# Mutating a minibinder against a Collinsella aerofaciens transposase

The target is a transposase from Collinsella aerofaciens, or possibly one domain of it.

Target sequence: ERPKDLMPLLARGRKAASALEESVLASLRSVATVWKEARSQVESCDARIRALLEANAPALLGVEGCGTTTAAALVVAVGDNPGRLKGEAAFSMLCGVSPIPASSGKTERHRLNRGGNRQANWALYEIAIKRMAYDERTRRYVARRTSEGKSRREAIRCLKRYIAREVYRVLMDPNPDGAAPEGPELAKMRKAMRVTQKQAAAELGLSAATLGHLERGKRRSTKLERRYYELLCELKGALPQTAS

Starting binder, a 63-residue minibinder: MKLTKRQKIIHFLFAKFKDYLSYEEIVEIMEIVDKELGFTEEERKEDEQLYEDYKNAFEEMEE

The site is mostly helical. It includes target W35 and R39, a stretch from R118 to Y134, and R152 and R153. All structures and outcomes here are computed from models of the interface, not measured.

Each mutant is compared with its parent, the best design so far. Mutations are always in the binder, and named residues belong to the target unless marked "binder".

## Mutant 1

Q: Do I to E at position 32 and N to L at position 56 improve predicted complementarity with the target?

A: Yes, modelled binding improves, and this becomes the parent. Position 56, in helix 3, gives up hydrogen bonding and packing with R153 to brush Y125, R152, R153 and I156. Position 32, in helix 2, stays peripheral. The binder shifts, adding packing on W35, K130 and M132, which may matter more than either side chain's own contacts.

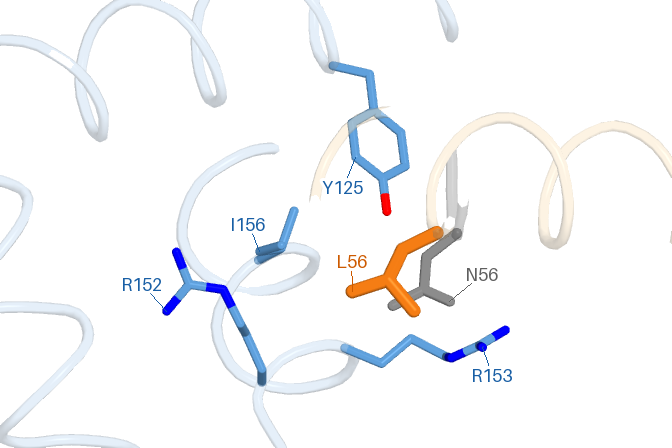
N to L at position 56 beside Y125, R152, R153 and I156, with the old side chain gray, the new orange and target residues blue. Throughout, dashed lines are the polar contacts of just the one model drawn; the discussion ignores those that don't recur across predictions.

## Mutant 2

Q: Is predicted binding lost with Q to Y at position 49 and E to Q at position 59?

A: Yes, it is expected to decline, so the parent stays. In helix 3, position 49 leaves R152 for A133, and position 59 trades its R153 salt bridge for a hydrogen bond. Binder E63 picks up a bridge to R153, but the shifted pose loses packing on M132 and R118, a plausible cost.

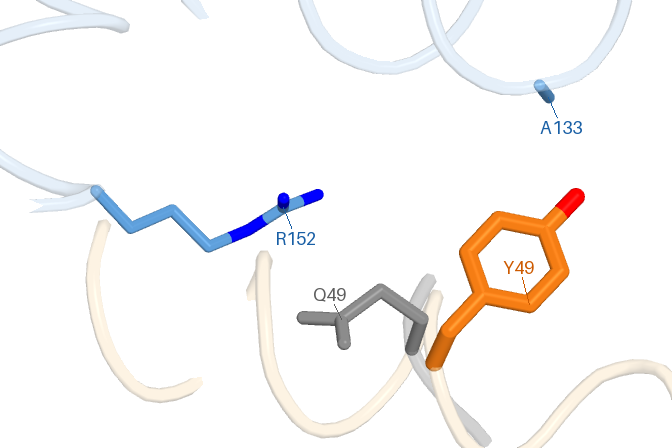
Q to Y at position 49, with A133 and R152.

## Mutant 3

Q: True or false: K to E at position 8 and K to Q at position 16 weaken predicted binding.

A: False, the model favors this mutant, which becomes the parent. Neither helix 1 lysine has a steady contact in the parent, and of their replacements only the glutamine grazes the target, at V42. Contacts explain little here, though shedding positive charge may suit an arginine-rich site.

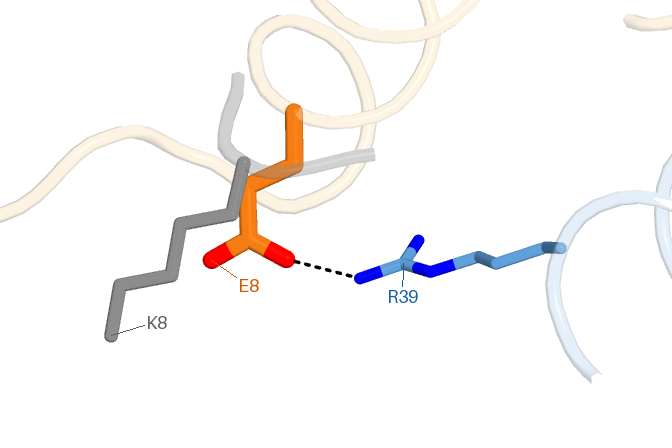
K to E at position 8, with R39.

## Mutant 4

Q: Do F to M at position 58 and E to D at position 60 improve the modelled fit?

A: Yes, predicted binding improves, and both are carried forward. Position 58 still packs on W122. The shorter acid at position 60 keeps its Y125 packing and R157 salt bridge, loses K160, and adds a hydrogen bond to Y125 plus packing and a bridge with R153. That network is a likely contributor, although the mutations are not separated.

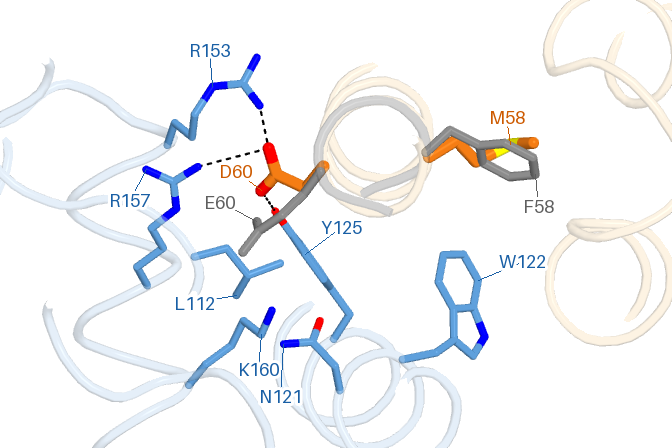
F to M at position 58 and E to D at position 60, near W122, Y125, R153 and R157.

## Mutant 5

Q: Is predicted binding lost with I to V at position 9 and H to N at position 11?

A: Yes, it falls sharply, and the parent is kept. In the parent's helix 1, the isoleucine packs on W35 and the histidine on E126 and K130. Smaller side chains may fill these spaces poorly, but the mutant cannot be placed reliably, so its contacts are unknown.

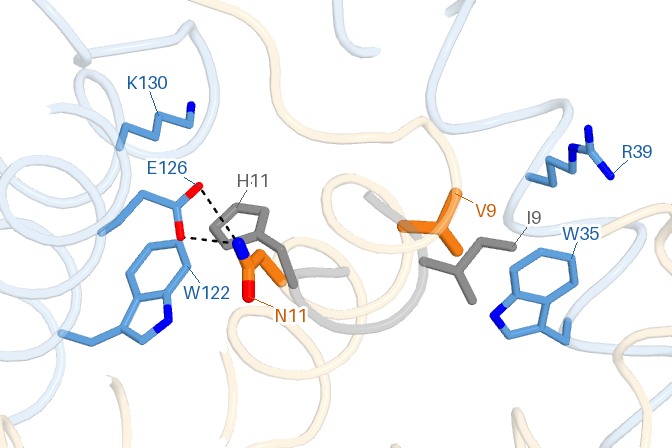
I to V at position 9 and H to N at position 11, with W35, E126 and K130.

## Mutant 6

Q: True or false: Q to E at position 49 and M to L at position 61 make a weaker binder in the model.

A: True, it is predicted to be much weaker and is dropped. Position 49 adds a salt bridge to R152. Leucine at position 61 keeps contact with R118 and W122 but loses N121 as the pose shifts. Branched leucine may lack methionine's reach, though either mutation could be responsible.

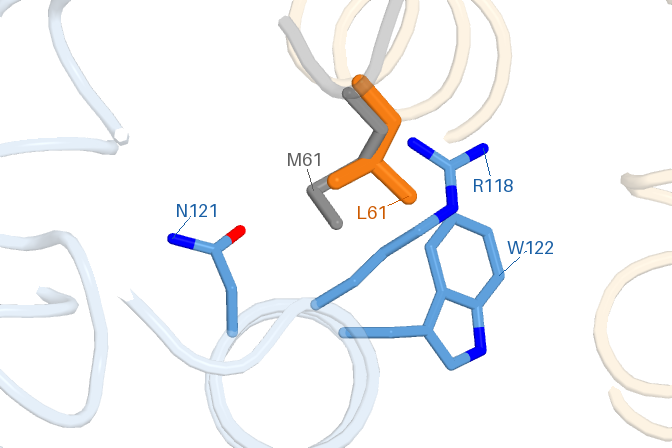
M to L at position 61, with R118, N121 and W122.

## Mutant 7

Q: Do M to T at position 1 and Q to Y at position 49 improve predicted complementarity?

A: No, computed binding worsens, and the parent stands. In the opening loop, threonine only grazes Y134, where methionine packs. Tyrosine again swaps R152 for A133, and binder D53 again loses M132. The echo of mutant 2 suggests that this bulky ring unsettles helix 3.

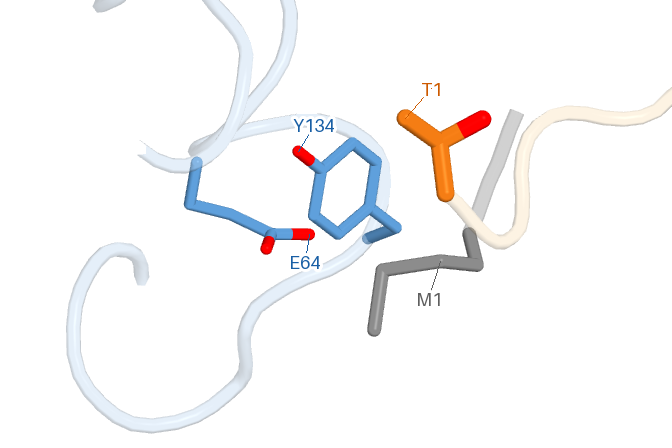
M to T at position 1, with E64 and Y134.

## Mutant 8

Q: Is predicted binding lost with E to L at position 59 and E to N at position 63?

A: No, it is roughly preserved, and the parent stays. Salt bridges to R153 and R114 give way to glancing contacts. Both seem dispensable, perhaps because water competes for such charges and binder D60 already pairs with R153.

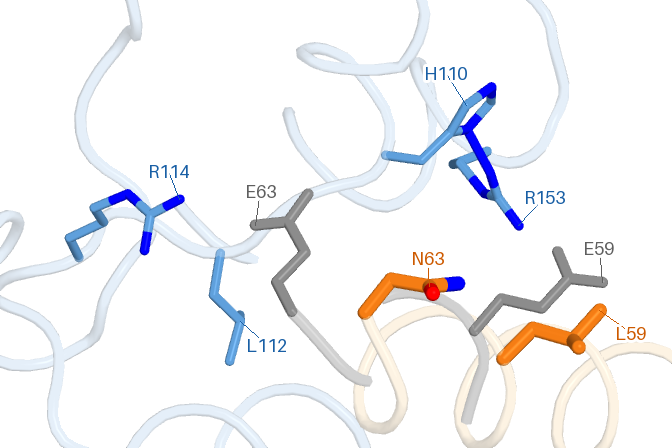
E to L at position 59 and E to N at position 63, with H110, L112, R114 and R153.

## Mutant 9

Q: True or false: A to G at position 15, L to I at position 50, E to N at position 62 and E to Q at position 63 weaken predicted binding.

A: False, modelled binding strengthens, and all four enter the parent. Position 50, in helix 3, goes from grazing I129 to packing on A133. Position 15 still skims W122 and E126, position 62 now brushes R118, and position 63 exchanges its R114 bridge for a touch on R111. The shifted pose lets binder K18 and D19 hydrogen-bond to Q119. Better seating may explain the gain, with no single mutation isolated.

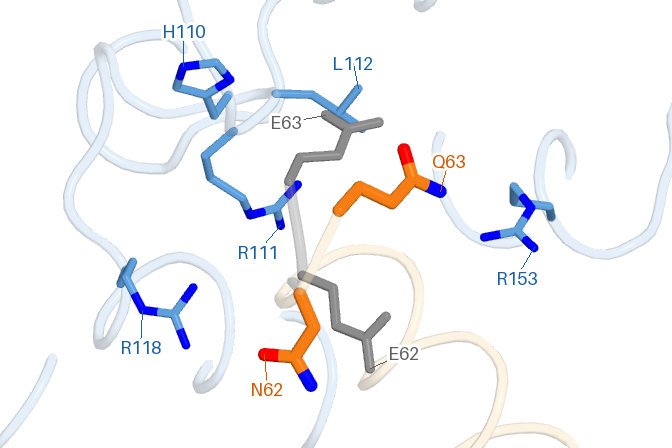
E to N at position 62 and E to Q at position 63 near R111 and R118, with the old binder laid onto the new pose.

## Mutant 10

Q: Do I to Y at position 50 and A to D at position 57 improve the modelled fit?

A: No, predicted binding is far worse, and the parent remains. No reliable pose emerges. The parent's alanine packs against W122 and Y125, where aspartate would probably bury a charge, and tyrosine may crowd A133.

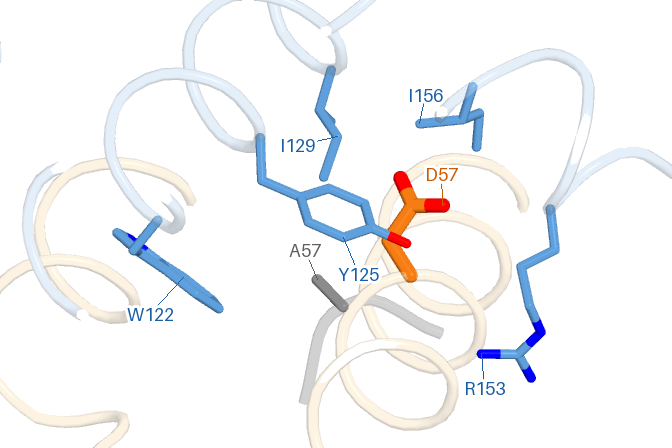
A to D at position 57 near W122 and Y125, with the mutant laid onto the earlier design's pose.

## Mutant 11

Q: Is predicted binding lost with K to R at position 2 and D to N at position 60?

A: Yes, it declines in the model, so neither is kept. Arginine packs more closely on Y134. Asparagine still rests on Y125 but moves its hydrogen bond to N121 and loses R153, while binder M61 loses N121. The missing charge at position 60 is a likely cause.

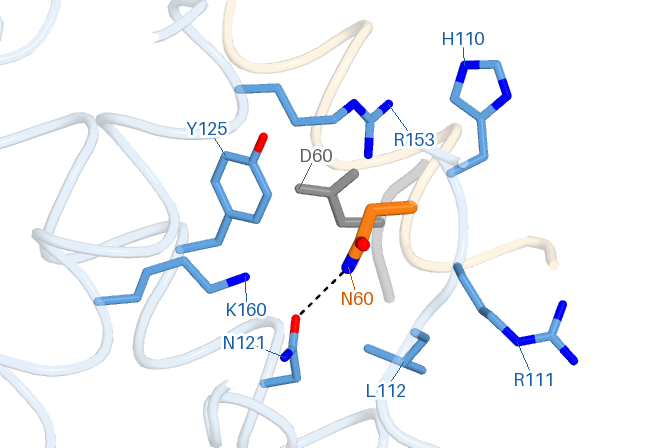
D to N at position 60, with N121, Y125 and R153.

## Mutant 12

Q: True or false: D to G at position 19 and Q to E at position 63 weaken predicted binding.

A: True, it is expected to weaken, and the parent holds. Glycine, in the loop after helix 1, gives up the R118 salt bridge and Q119 hydrogen bond, and binder K18 also lets go of Q119. Position 63 merely grazes R114 instead of R111. A more flexible loop may be the cost.

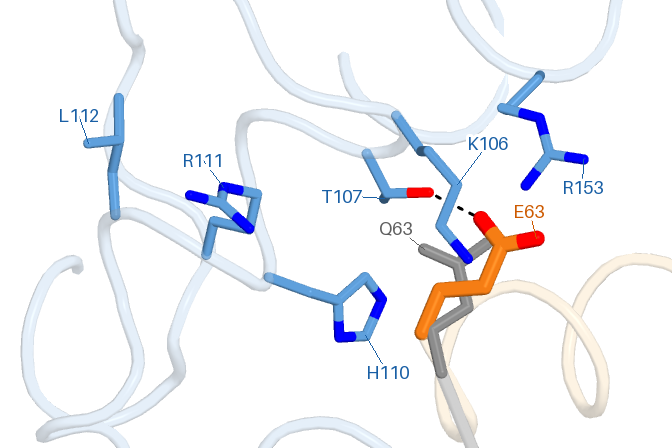
Q to E at position 63, with H110, R111 and L112.

## Mutant 13

Q: Do I to P at position 9 and F to I at position 17 improve predicted complementarity?

A: No, modelled binding worsens greatly, and the mutant is discarded. Both original residues pack on W35. Proline still does, but the new isoleucine does not, and the shifted binder loses contacts with Q119, I129 and K130. Proline may distort helix 1, and the lost aromatic packing may also count.

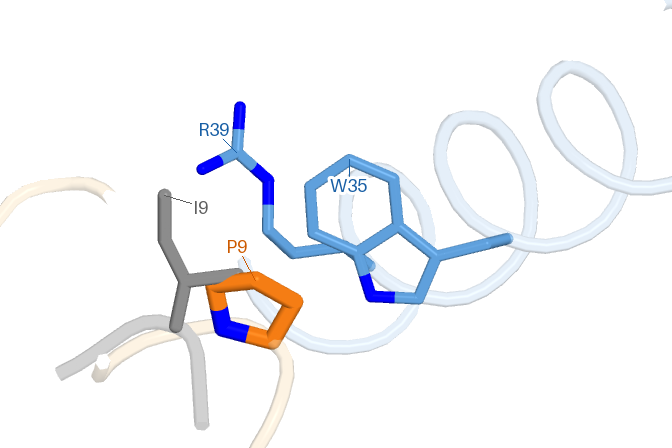
I to P at position 9, with W35 and R39.

## Mutant 14

Q: Is predicted binding lost with G to S at position 15, D to N at position 19, N to K at position 62 and Q to E at position 63?

A: No, it stays about level, and the parent is retained. Serine adds a hydrogen bond to E126, position 19 loses R118 and Q119, and positions 62 and 63 make only light contact. Compared with mutant 12, serine may compensate, or asparagine may hold the loop better than glycine.

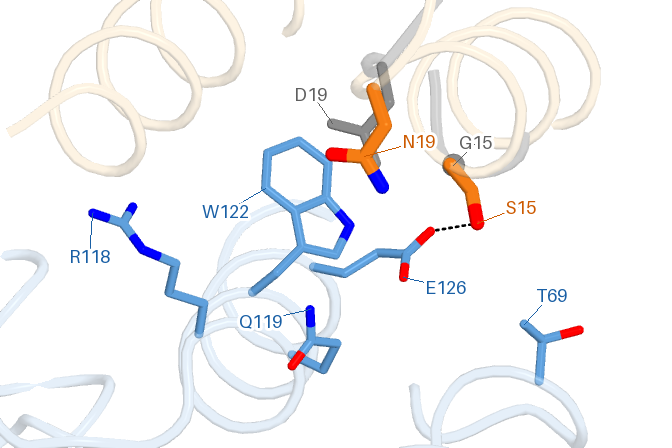
G to S at position 15 and D to N at position 19, with R118, Q119 and E126.

## Mutant 15

Q: True or false: E to R at position 32 and I to A at position 50 make a weaker binder in the model.

A: True, predicted binding drops steeply, so the parent stays. Position 32 goes from no steady contact to skimming P3, while alanine no longer reaches A133 and the pose shifts. Lost hydrophobic packing and added positive charge could both contribute.

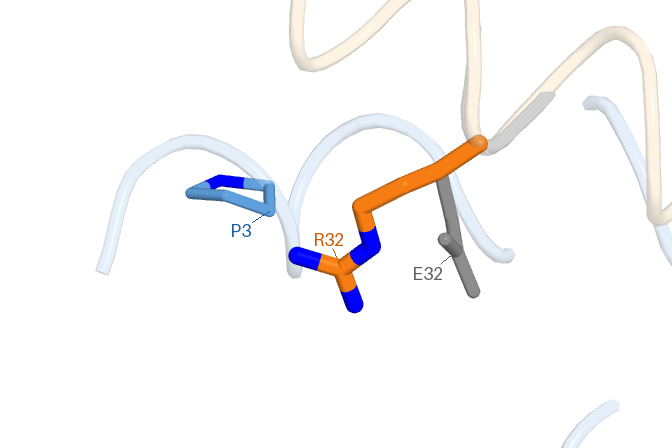
E to R at position 32 near P3, with the old binder laid onto the new pose.

## Mutant 16

Q: Do E to Y at position 8 and Q to D at position 63 improve the modelled fit?

A: No, predicted binding is essentially unchanged, and neither is adopted. Tyrosine packs on R39, which glutamate only grazes, and position 63 still brushes R111. The binder shifts, gaining contacts with Y134 but losing some with I129 and K130, apparently an even trade.

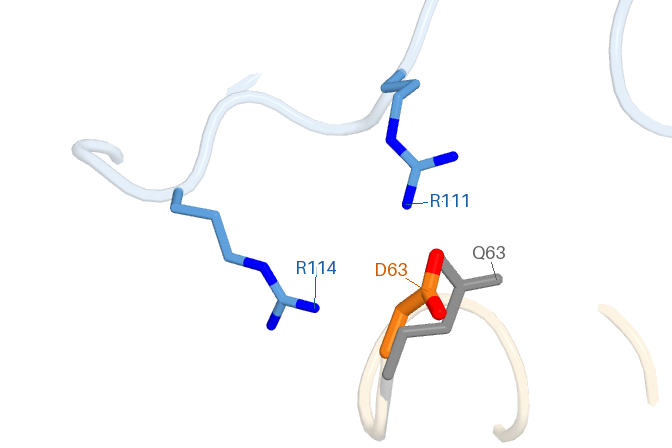
Q to D at position 63 near R111 and R114, with the old binder laid onto the new pose.

## Mutant 17

Q: Is predicted binding lost with M to I at position 1, V to E at position 27, D to E at position 53 and D to E at position 60?

A: Yes, the computed loss is large, and the parent stands. Positions 1 and 53 keep their partners, and position 27 stays off the interface. Position 60 keeps Y125 but trades R153 for R157, and binder Q49 loses R152. The longer acids may fit poorly, but with four mutations the cause is uncertain.

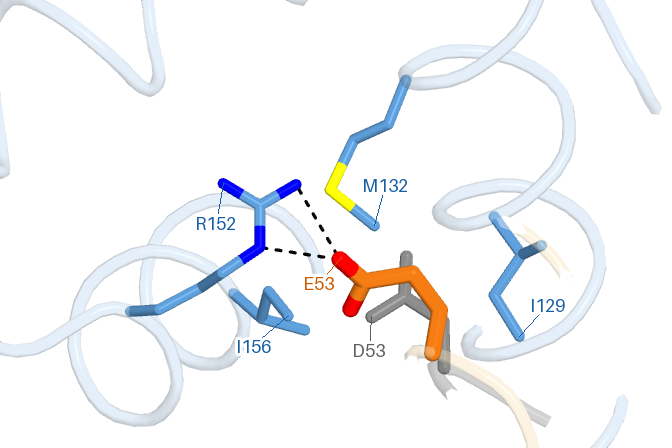
D to E at position 53, with I129, M132, R152 and I156.

## What this target wants

The best design is mutant 9, which also carries the mutations of mutants 1, 3 and 4. It has a confidently modelled interface and is predicted to bind far better than the start.

Final sequence: MKLTKRQEIIHFLFGQFKDYLSYEEIVEIMEEVDKELGFTEEERKEDEQIYEDYKLAMEDMNQ

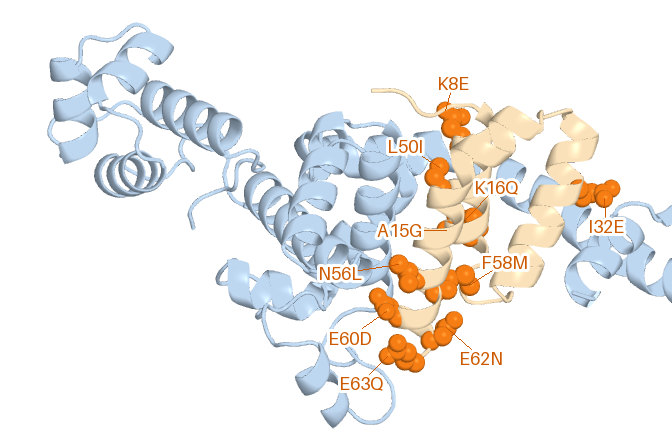
The final complex, with the target pale blue, the binder pale orange and side chains that differ from the start as orange spheres.

Because mutations come in groups, preferences at single positions are inferences. The predictions favor hydrophobic packing from helix 3: binder Y54, M58, M61 and the small A57 around W122, and the mid-sized I50 on A133. They favor short acids beside this patch, with binder D53 pairing with R152 and binder D60 with R153 and Y125. Binder Q49 rests on R152.

Near the N terminus, the favored design keeps binder I9 and F17 against W35, binder H11 against I129 and K130, and binder M1 and L3 on Y134. Binder K18 and D19 supply polar contacts to Q119. Positions 8, 59, 62 and 63 appear more tolerant.

The predictions disfavor mutants with tyrosine at position 49 or 50, alanine at 50, a charge at 57, leucine at 61, glycine at 19, proline in helix 1 or less bulk against W35. An extra salt bridge does not by itself ensure a predicted gain.